# Fitting an antibody to a charged patch on a Nudix hydrolase

How do you grip a surface crowded with charge? The site on this Nudix hydrolase domain-containing protein from Nitrobacter mixes glutamates and arginines with a few greasy side chains. Water already solvates those charges well, so a binder that covers them must offer suitable partners in return.

Target: MNNSYTREIAAALLIDVNGNVLLQQRDNIPHIIQPGKVGLFGGHREGEETFLECVVREIAEEISQHIPAERFQHLFSLDGADPEGPGGHLRGEFFVAYDVPTDALVITEGKLLIVLPDAIRKMQSKLTPTTLMAVNAFMSRQISPAGR

Starting antibody Fv: VH: EVQLQESGPSLVKPSQTLSLTCSVTGDSITRGRSSWIRKFPGNKLEYMGYINGDGKIVYHPSLKSRISITRDTSKNQYYLQLNSVTTEDTATYYCARDSLAYWGQGTSVTVSS VL: DIVLTQSPATLSVTPGDSVSLSCRASQSVYEFLHWYQQKSHESPRLLIKYADRLLSGIPSRFSGSGSGTDFTLSINSVETEDFGMYFCQQGLGRSYTFGGGTKLEIK

The predicted pose of the binder on its target:
Amino acid sequence: MNNSYTREIAAALLIDVNGNVLLQQRDNIPHIIQPGKVGLFGGHREGEETFLECVVREIAEEISQHIPAERFQHLFSLDGADPEGPGGHLRGEFFVAYDVPTDALVITEGKLLIVLPDAIRKMQSKLTPTTLMAVNAFMSRQISPAGR
Amino acid sequence: EVQLQESGPSLVKPSQTLSLTCSVTGDSITRGRSSWIRKFPGNKLEYMGYINGDGKIVYHPSLKSRISITRDTSKNQYYLQLNSVTTEDTATYYCARDSLAYWGQGTSVTVSS
Amino acid sequence: DIVLTQSPATLSVTPGDSVSLSCRASQSVYEFLHWYQQKSHESPRLLIKYADRLLSGIPSRFSGSGSGTDFTLSINSVETEDFGMYFCQQGLGRSYTFGGGTKLEIK
């Protein structure tokens, strides 16, 4: 019986129809995780949902868009020390989705940042740790000879 | 299993602050979303707001000037404060978690002189 | 704001009847529509998530259907314990808007 606390999250790197990266500017409020940093859209897994179901729900809540599960591709998993919280263990699943239309977005949490892929390198210190991991995983896929 | 219990006063005078506590057992409030909902006389439900696992807070726009949701992770409790109450704030108040899958029993609050 | 309109406001039935309760959204909420039951002196109970996914422990006589703007909760062969209020709730965005409810009562 593990008595350490664990966060379980699902999050997605969203790519718009023009190839830009969609990120969330987090509020700069004391006592939240990663205040003022730039993060992914996503949140905590709830009840019996899978991590993929979680990311679909969180996107619907945060940007008011339905991106069905089949449009998400898996990037990486975390299961270990929480890089963002005050301690404990994180279980996280991280995805990418493409061709997100920006004209119809209704942002309900944080503020939207639309970032050119090349500009992300200049803002690495502003990214949450898991966002930096997701960006690095995404960029590694684009360099791959298989390229898909 | 996850259990939620509301506590606080049943009677509050107009212009005062309503303060309620939700005590959570069976899960950590840092893992998910912790919400407050109220039910008015006449069976109308209103979502009031939430605090999520990383501490981020969202309020219903109609309440934003009067509401405060906070938590104490060491006690596994979260709280509602509603300032400057009127008789229109008379309702049964519920705490709920996990996209409203788990609900407390509710606590009836009357705002009256 | 997304408005959910439930109809009828009251539905009077005899145990054994089959019934359908309607929830209509003012704009598409896709499949992000949930159904709750609230009996007298109880807290709400989540019955159905995402239009048609029945929660564990809910009797199979309950079912949900619909997407977009038009949703239905169906009860096949109503039992005496089913009388009470039924609410729909949408999960698109962060407002969690509720419908006004349908009262299911004994004829």
């Amino acid at each position: 019986m593990n008595n350490s606390y664990t966060r379980e999250i699902a999050a997605a790197l969203l790519i718009d129809v023009n190839g830009n990266v969609l990120l969330q500017q987090r509020d700069n409020i004391p006592h939240i995780i990663q205040p003022g940093k730039v993060g992914l859209f996503g949140g905590h897994r709830e009840g019996e949902e899978t991590f993929l179901e979680c990311v679909v729900r969180e996107i619907a809540e945060e940007i008011s868009q339905h991106i069905p599960a089949e449009r998400f591709q898996h990037l990486f998993s975390l299961d270990g020390a929480d890089p963002e919280g005050p301690g404990g263990h994180l279980r996280g699943e991280f995805f990418v989705a493409y061709d997100v239309p920006t004209d119809a977005l209704v942002i309900t949490e944080g503020k939207l940042l639309i970032v050119l892929p090349d500009a992300i390198r200049k803002m690495q210190s502003k990214l949450t740790p898991t966002t930096l991991m997701a960006v690095n995983a995404f960029m590694s896929r684009q360099i791959s000879p298989a390229g898909r | 299993e996850v259990q939620l219990q509301e506590s606080g006063p049943s009677l509050v005078k107009p212009s005062q602050t309503l303060s309620l506590t939700c005590s959570v057992t069976g899960d950590s409030i840092t893992r998910g979303r912790s919400s407050w909902i109220r039910k008015f006389p006449g069976n109308k439900l209103e979502y009031m707001g939430y605090i999520n696992g990383d501490g981020k807070i969202v309020y219903h726009p109609s309440l934003k000037s009067r509401i405060s949701i906070t938590r104490d992770t060491s006690k596994n409790q979260y709280y509602l404060q509603l300032n400057s109450v009127t008789t229109e704030d008379t309702a049964t108040y519920y705490c709920a978690r996990d996209s409203l899958a788990y609900w407390g029993q509710g606590t009836s609050v009357t705002v009256s002189s | 704001d997304i408005v959910l309109t439930q109809s009828p406001a009251t539905l009077s039935v005899t145990p054994g009847d089959s019934v359908s309760l309607s929830c209509r959204a003012s704009q598409s909420v896709y499949e992000f529509l949930h159904w709750y039951q609230q009996k007298s002196h109880e807290s709400p109970r989540l019955l159905i998530k995402y239009a048609d996914r029945l929660l564990s422990g809910i009797p199979s006589r309950f079912s949900g259907s619909g997407s977009g703007t038009d949703f239905t909760l169906s009860i096949n062969s109503v039992e005496t314990e089913d009388f009470g209020m039924y609410f729909c709730q949408q999960g698109l965005g962060r407002s969690y808007t509720f419908g006004g409810g349908t009262k299911l009562e004994i004829k």

H: and L: mark the antibody's heavy and light chains, target residues carry no prefix, and numbering runs sequentially along each chain. Every structure and outcome here comes from computation rather than an assay. Each variant is built on, and compared with, the best design so far: the template.

## 1. H:Thr30Phe and H:Asp54Ile

These swaps in CDR-H1 and CDR-H2 leave predicted engagement comparable to the template's. H:Phe30 rests against Thr6, Arg7 and Pro86, where threonine made little contact. H:Ile54 still touches Ile33 but gives up the aspartate's backbone hydrogen bond there and its salt bridge to Arg26. New packing may offset lost polar contacts.

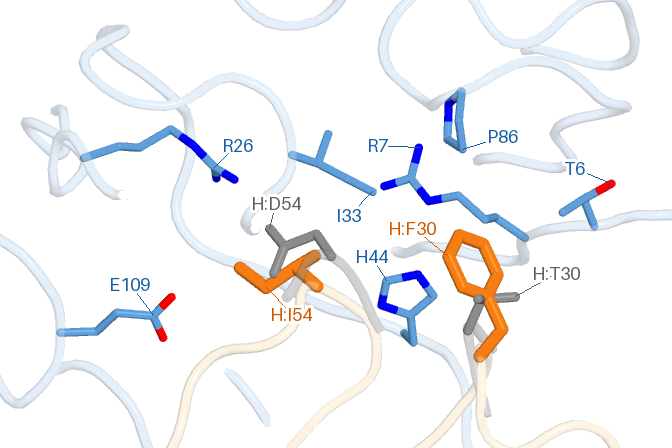
H:Thr30Phe and H:Asp54Ile near Thr6, Arg26 and Ile33, with old side chains gray, new ones orange and target residues blue. Each close-up shows one of several predicted models, with close polar atoms joined by dashes; the description keeps to bonds found in a majority of the models.

## 2. H:Arg31Lys and H:Asp98Glu

Predicted binding by this variant resembles the template's. Both swaps conserve charge. H:Lys31 loses arginine's hydrogen bond to the Thr6 backbone, while the longer H:Glu98 in CDR-H3 trades contact with Glu46 for a hydrogen bond to the Gly47 backbone.

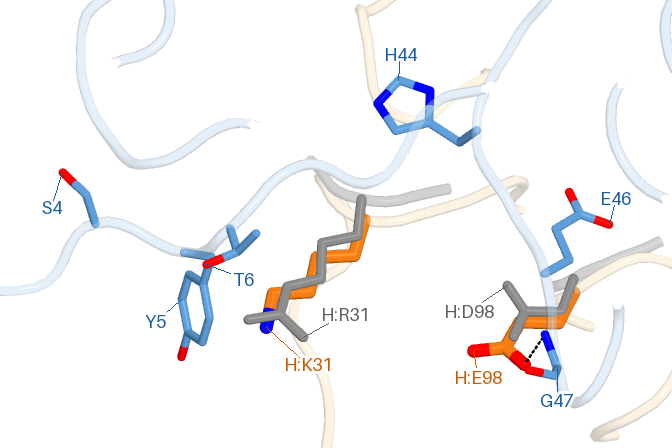
H:Arg31Lys and H:Asp98Glu near Thr6, Glu46 and Gly47.

## 3. H:Asp98Ala and H:Ser99Asn

This CDR-H3 pair is predicted to favor binding. H:Ala98 only grazes Glu46, and H:Asn99 leans on it without serine's hydrogen bonds, while H:Arg33 gains a backbone hydrogen bond to it. Removing an acid beside a glutamate plausibly eases repulsion, though neither swap is tested alone. Both enter the template.

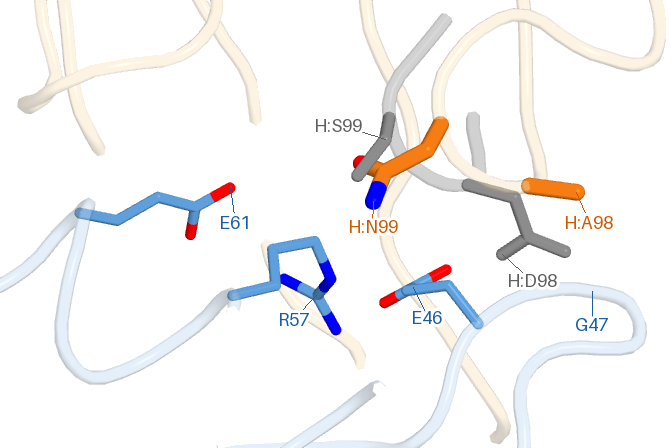
H:Asp98Ala and H:Ser99Asn beside Glu46 and Gly47.

## 4. H:Gly32Arg and L:Tyr30Thr

The predicted effect on engagement is negligible. H:Arg32 forms a salt bridge with Glu8 and a hydrogen bond to the Arg45 backbone, contacts glycine lacked. However, it sits near Arg45's positive charge, and H:Arg33 loses its bridge to Glu58, so the gains may cancel. In CDR-L1, L:Thr30 touches His66 as tyrosine did.

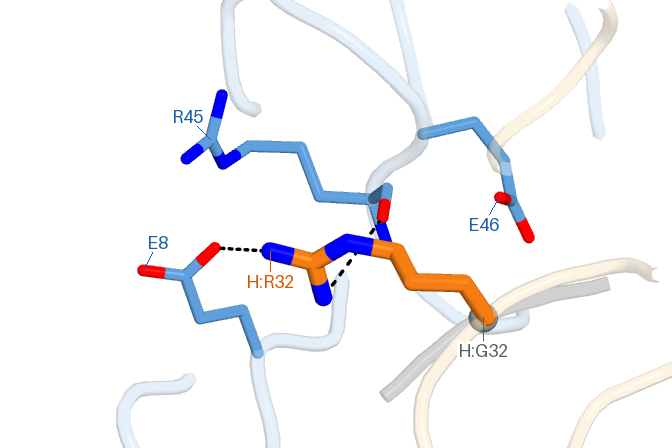
H:Gly32Arg among Glu8, Arg45 and Glu46.

## 5. H:Tyr102Gln and L:Gly91Arg

Modelled binding stays close to the template's. Neither residue at H:102 makes lasting contact with the target, and L:Arg91 in CDR-L3 only brushes Glu61, as glycine did. A positive charge near an acid does not guarantee a salt bridge.

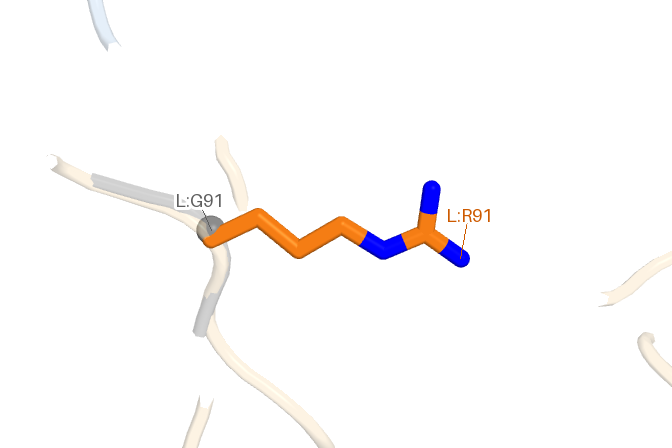
L:Gly91Arg, with no target residue near enough to draw.

## 6. L:Tyr30His and L:Phe32Tyr

These CDR-L1 swaps are neutral for predicted binding. L:His30 keeps the contact with His66. L:Tyr32 covers Val56, Ala60 and His66 as phenylalanine did and adds a hydrogen bond to His66, which may simply replace one to water.

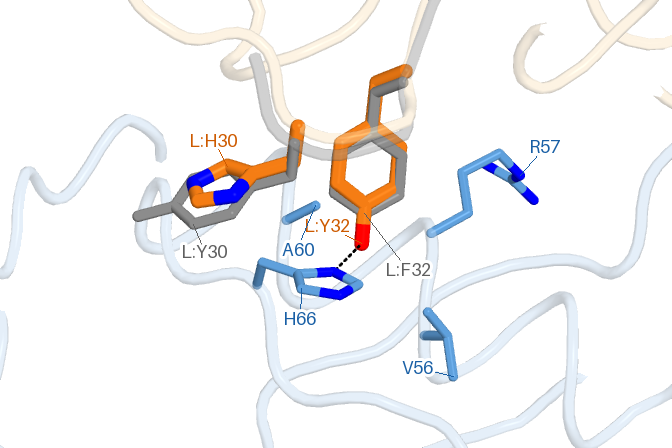
L:Tyr30His and L:Phe32Tyr beside Val56, Ala60 and His66.

## 7. H:Arg31Ile and H:Arg33Pro

Predicted engagement falls far below the template's, and the antibody cannot be placed reliably. In the template, H:Arg31 hydrogen-bonds to the Asn3 backbone, while H:Arg33 bridges Glu58 and Glu61 and makes a backbone hydrogen bond to Glu46. Proline has neither a charge nor a backbone NH, making it the likelier cause, although both arginines go together.

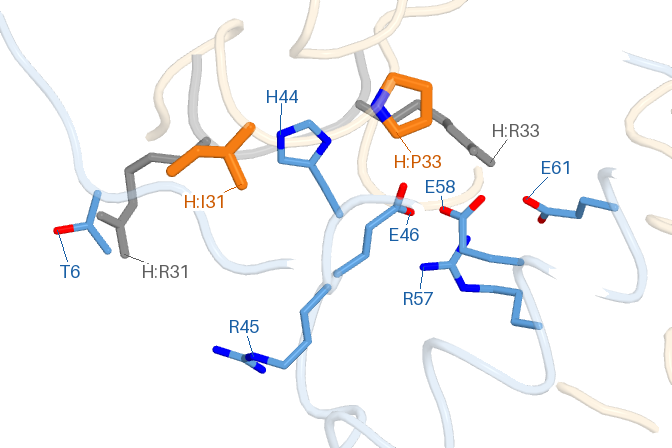
H:Arg31Ile and H:Arg33Pro, with Thr6, Glu46, Glu58 and Glu61.

## 8. L:Tyr50Phe and L:Gly93Gln

Predicted binding trails the template's. L:Tyr50 in CDR-L2 had only faint contacts to lose, but L:Gly93 made a backbone hydrogen bond with Ala60 that glutamine does not keep. Its neighbors also let go: L:Leu92 of Ala60 and Ser64, and L:Arg94 of Thr108. This suggests that CDR-L3 needs glycine's small size or flexibility to sit close.

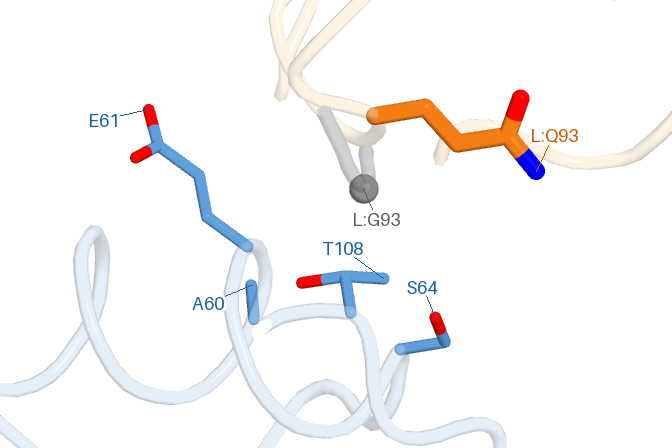
L:Gly93Gln near Ala60, Ser64 and Thr108.

## 9. H:Lys56Asn and L:Leu92Phe

This combination is predicted to help binding. L:Phe92 retains leucine's contacts with Ala60 and Ser64 and extends to His66, while H:Asn56 in CDR-H2 loosens lysine's contacts with Ile32 and Glu109. Elsewhere, L:Tyr50 and L:Ser56 gain hydrogen bonds to Glu49 and Glu48, respectively. The broader ring is an appealing explanation, but its share is not isolated. Both swaps carry forward.

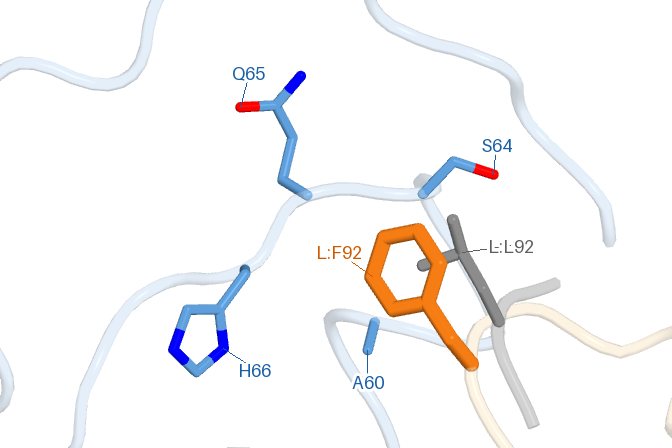
L:Leu92Phe against Ala60, Ser64, Gln65 and His66.

## 10. H:Arg31Lys and H:Asn52Asp

Computed engagement is comparable to the template's. H:Lys31 keeps contact with Thr6 but loses the hydrogen bond to the Tyr5 backbone. H:Asp52 settles against His44, where asparagine only skimmed Glu109, and H:Asp54 switches its salt bridge from Arg26 to Arg7. The contacts seem reshuffled without net benefit.

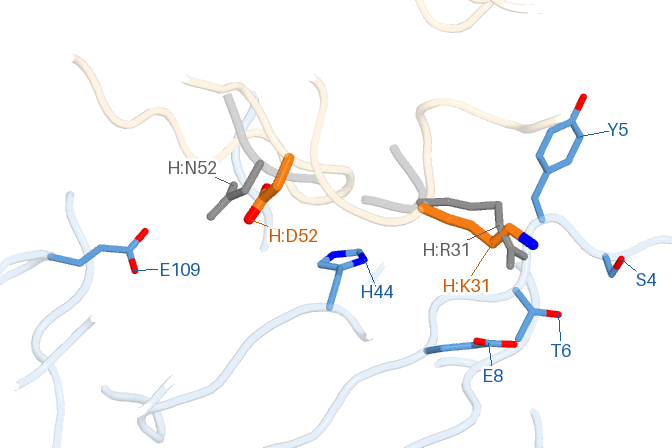
H:Arg31Lys and H:Asn52Asp near Tyr5, Thr6, His44 and Glu109.

## 11. H:Asp54Leu and L:Arg53His

Predicted binding falls short of the template's. H:Leu54 keeps the backbone hydrogen bond to Ile33 and adds contact with His44, but cannot pair with Arg26. In CDR-L2, L:His53 loses arginine's salt bridge to Glu53. Since variant 1 tolerated losing H:Asp54, the light-chain bridge, or the combined loss, may matter more.

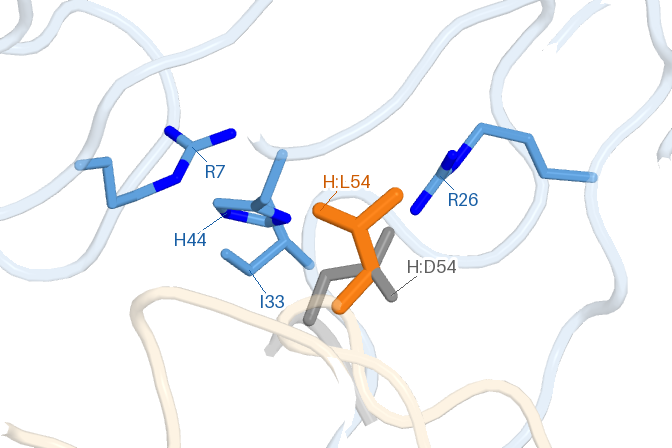
H:Asp54Leu among Arg7, Arg26, Ile33 and His44.

## 12. L:Tyr30Arg and L:Phe92Leu

These swaps are strongly unfavorable for predicted binding, leaving no trustworthy model of the complex. Both remove rings that lay against His66. Leucine served at L:92 in earlier templates, so suspicion falls on arginine at L:30, or on losing both rings at once.

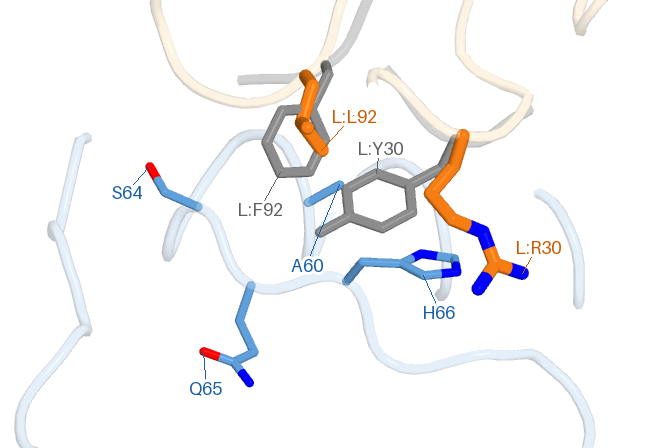
L:Tyr30Arg and L:Phe92Leu near Ala60, Ser64 and His66.

## 13. H:Asn99Lys and L:Tyr50Glu

Predicted engagement drops sharply. H:Lys99 keeps contact with Glu46 and reaches Glu61 for a salt bridge, but crowds the like-charged Arg57, and H:Arg33 loses its backbone hydrogen bond to Glu46. L:Glu50 abandons tyrosine's contacts with Glu49 and Glu53, acids that would tend to repel it. Either swap could be responsible.

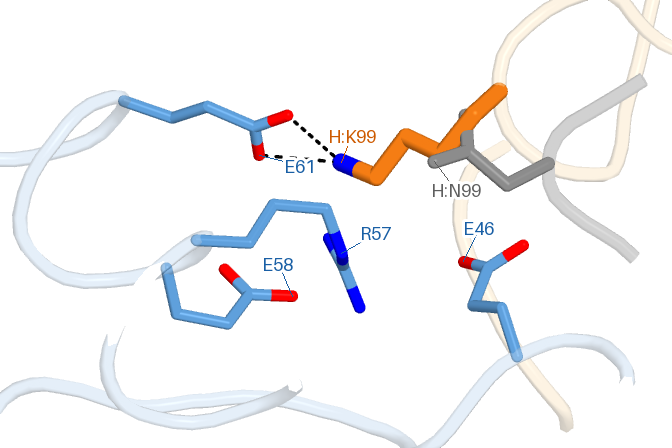
H:Asn99Lys among Glu46, Arg57, Glu58 and Glu61.

## 14. H:Gly32Asp and L:Gly91Glu

Modelled binding lags far behind the template's, with no dependable placement on the target. The glycines lay near Glu46 and Glu61, respectively. Each position accepted arginine earlier, so repulsion between acids is a likelier explanation than bulk alone.

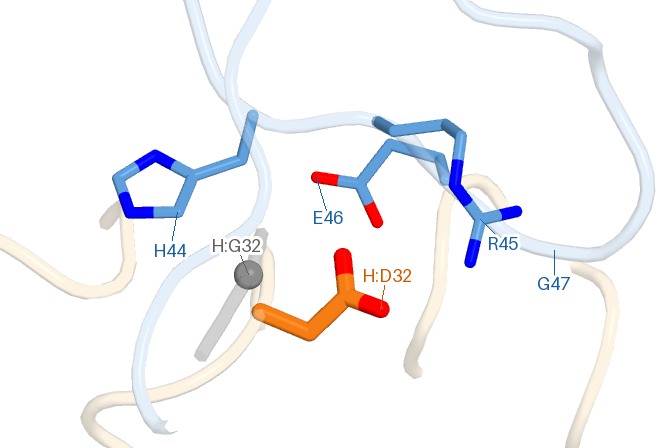
H:Gly32Asp near His44, Arg45 and Glu46, with the variant overlaid on the template's pose.

## 15. H:Asn99Arg and L:Tyr30Leu

This pair is predicted to be highly unfavorable for binding. H:Arg99 forms salt bridges with Glu46, Glu58 and Glu61, but presses against Arg57, and H:Arg33 loses its own bridge to Glu58. L:Leu30 still touches His66, although L:Glu31 loses its hydrogen bond there. As in variant 13, a long cation at H:99 may intrude on H:Arg33's territory.

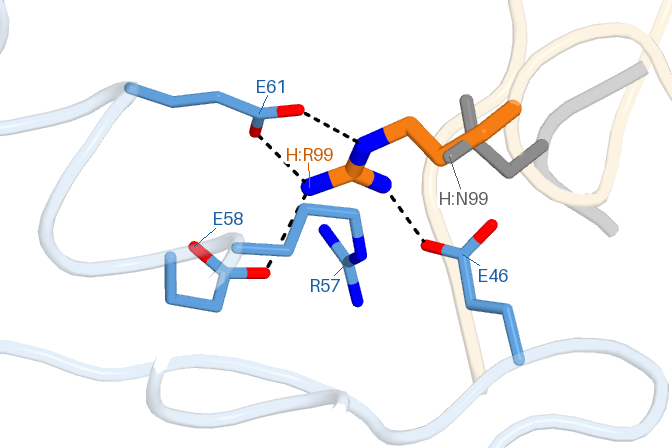
H:Asn99Arg among Glu46, Arg57, Glu58 and Glu61.

## 16. L:Arg94Lys and L:Tyr96Lys

Predicted engagement improves on the template's. L:Lys94 rests on Thr108 as arginine did, L:Lys96 replaces tyrosine's hydrogen bond to Glu61 with a salt bridge, and H:Asn99 gains contact with Arg57. The new charge pair is the likeliest source of the gain, though the swaps are not separated. Both are kept.

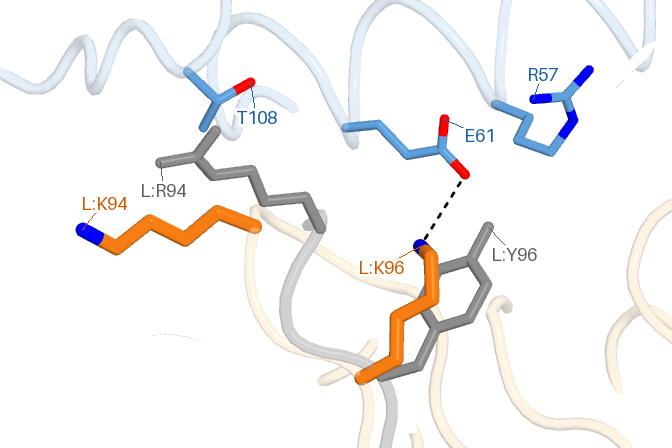
L:Arg94Lys and L:Tyr96Lys near Arg57, Glu61 and Thr108.

## The resulting design

Variant 16 is the best overall, with a confidently modelled interface and predicted binding far better than at the start. It carries H:Lys56Asn, H:Asp98Ala, H:Ser99Asn, L:Leu92Phe, L:Arg94Lys and L:Tyr96Lys.

Final sequences: VH: EVQLQESGPSLVKPSQTLSLTCSVTGDSITRGRSSWIRKFPGNKLEYMGYINGDGNIVYHPSLKSRISITRDTSKNQYYLQLNSVTTEDTATYYCARANLAYWGQGTSVTVSS VL: DIVLTQSPATLSVTPGDSVSLSCRASQSVYEFLHWYQQKSHESPRLLIKYADRLLSGIPSRFSGSGSGTDFTLSINSVETEDFGMYFCQQGFGKSKTFGGGTKLEIK

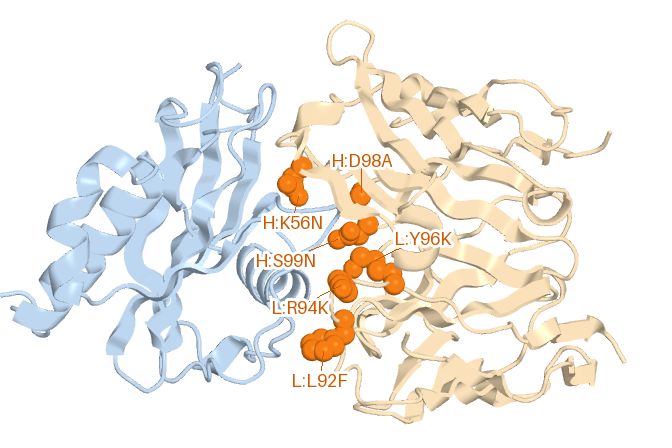
The whole final complex, with the target pale blue, the binder pale orange and side chains that differ from the start as orange spheres.

## What this target wants

The predictions favor positive charge in particular places: H:Arg33 facing Glu58 and Glu61, L:Lys96 facing Glu61, and L:Arg53 facing Glu53. Beside Glu46, they favor small neutral side chains, as in H:Ala98 and H:Asn99.

Around Val56, Ala60 and His66, the preference is for aromatic rings at L:32 and L:92, with L:Gly93 letting the backbone approach Ala60. H:Asp54 adds contacts with Arg26 and Ile33, though it appears replaceable in some settings.

Because the swaps come in pairs, the warnings are inferences. The predictions argue against acids at H:32, L:50 and L:91, proline at H:33, a larger residue at L:93, and arginine at L:30. They also disfavor lysine or arginine at H:99, next to Arg57, however many salt bridges those side chains appear to offer.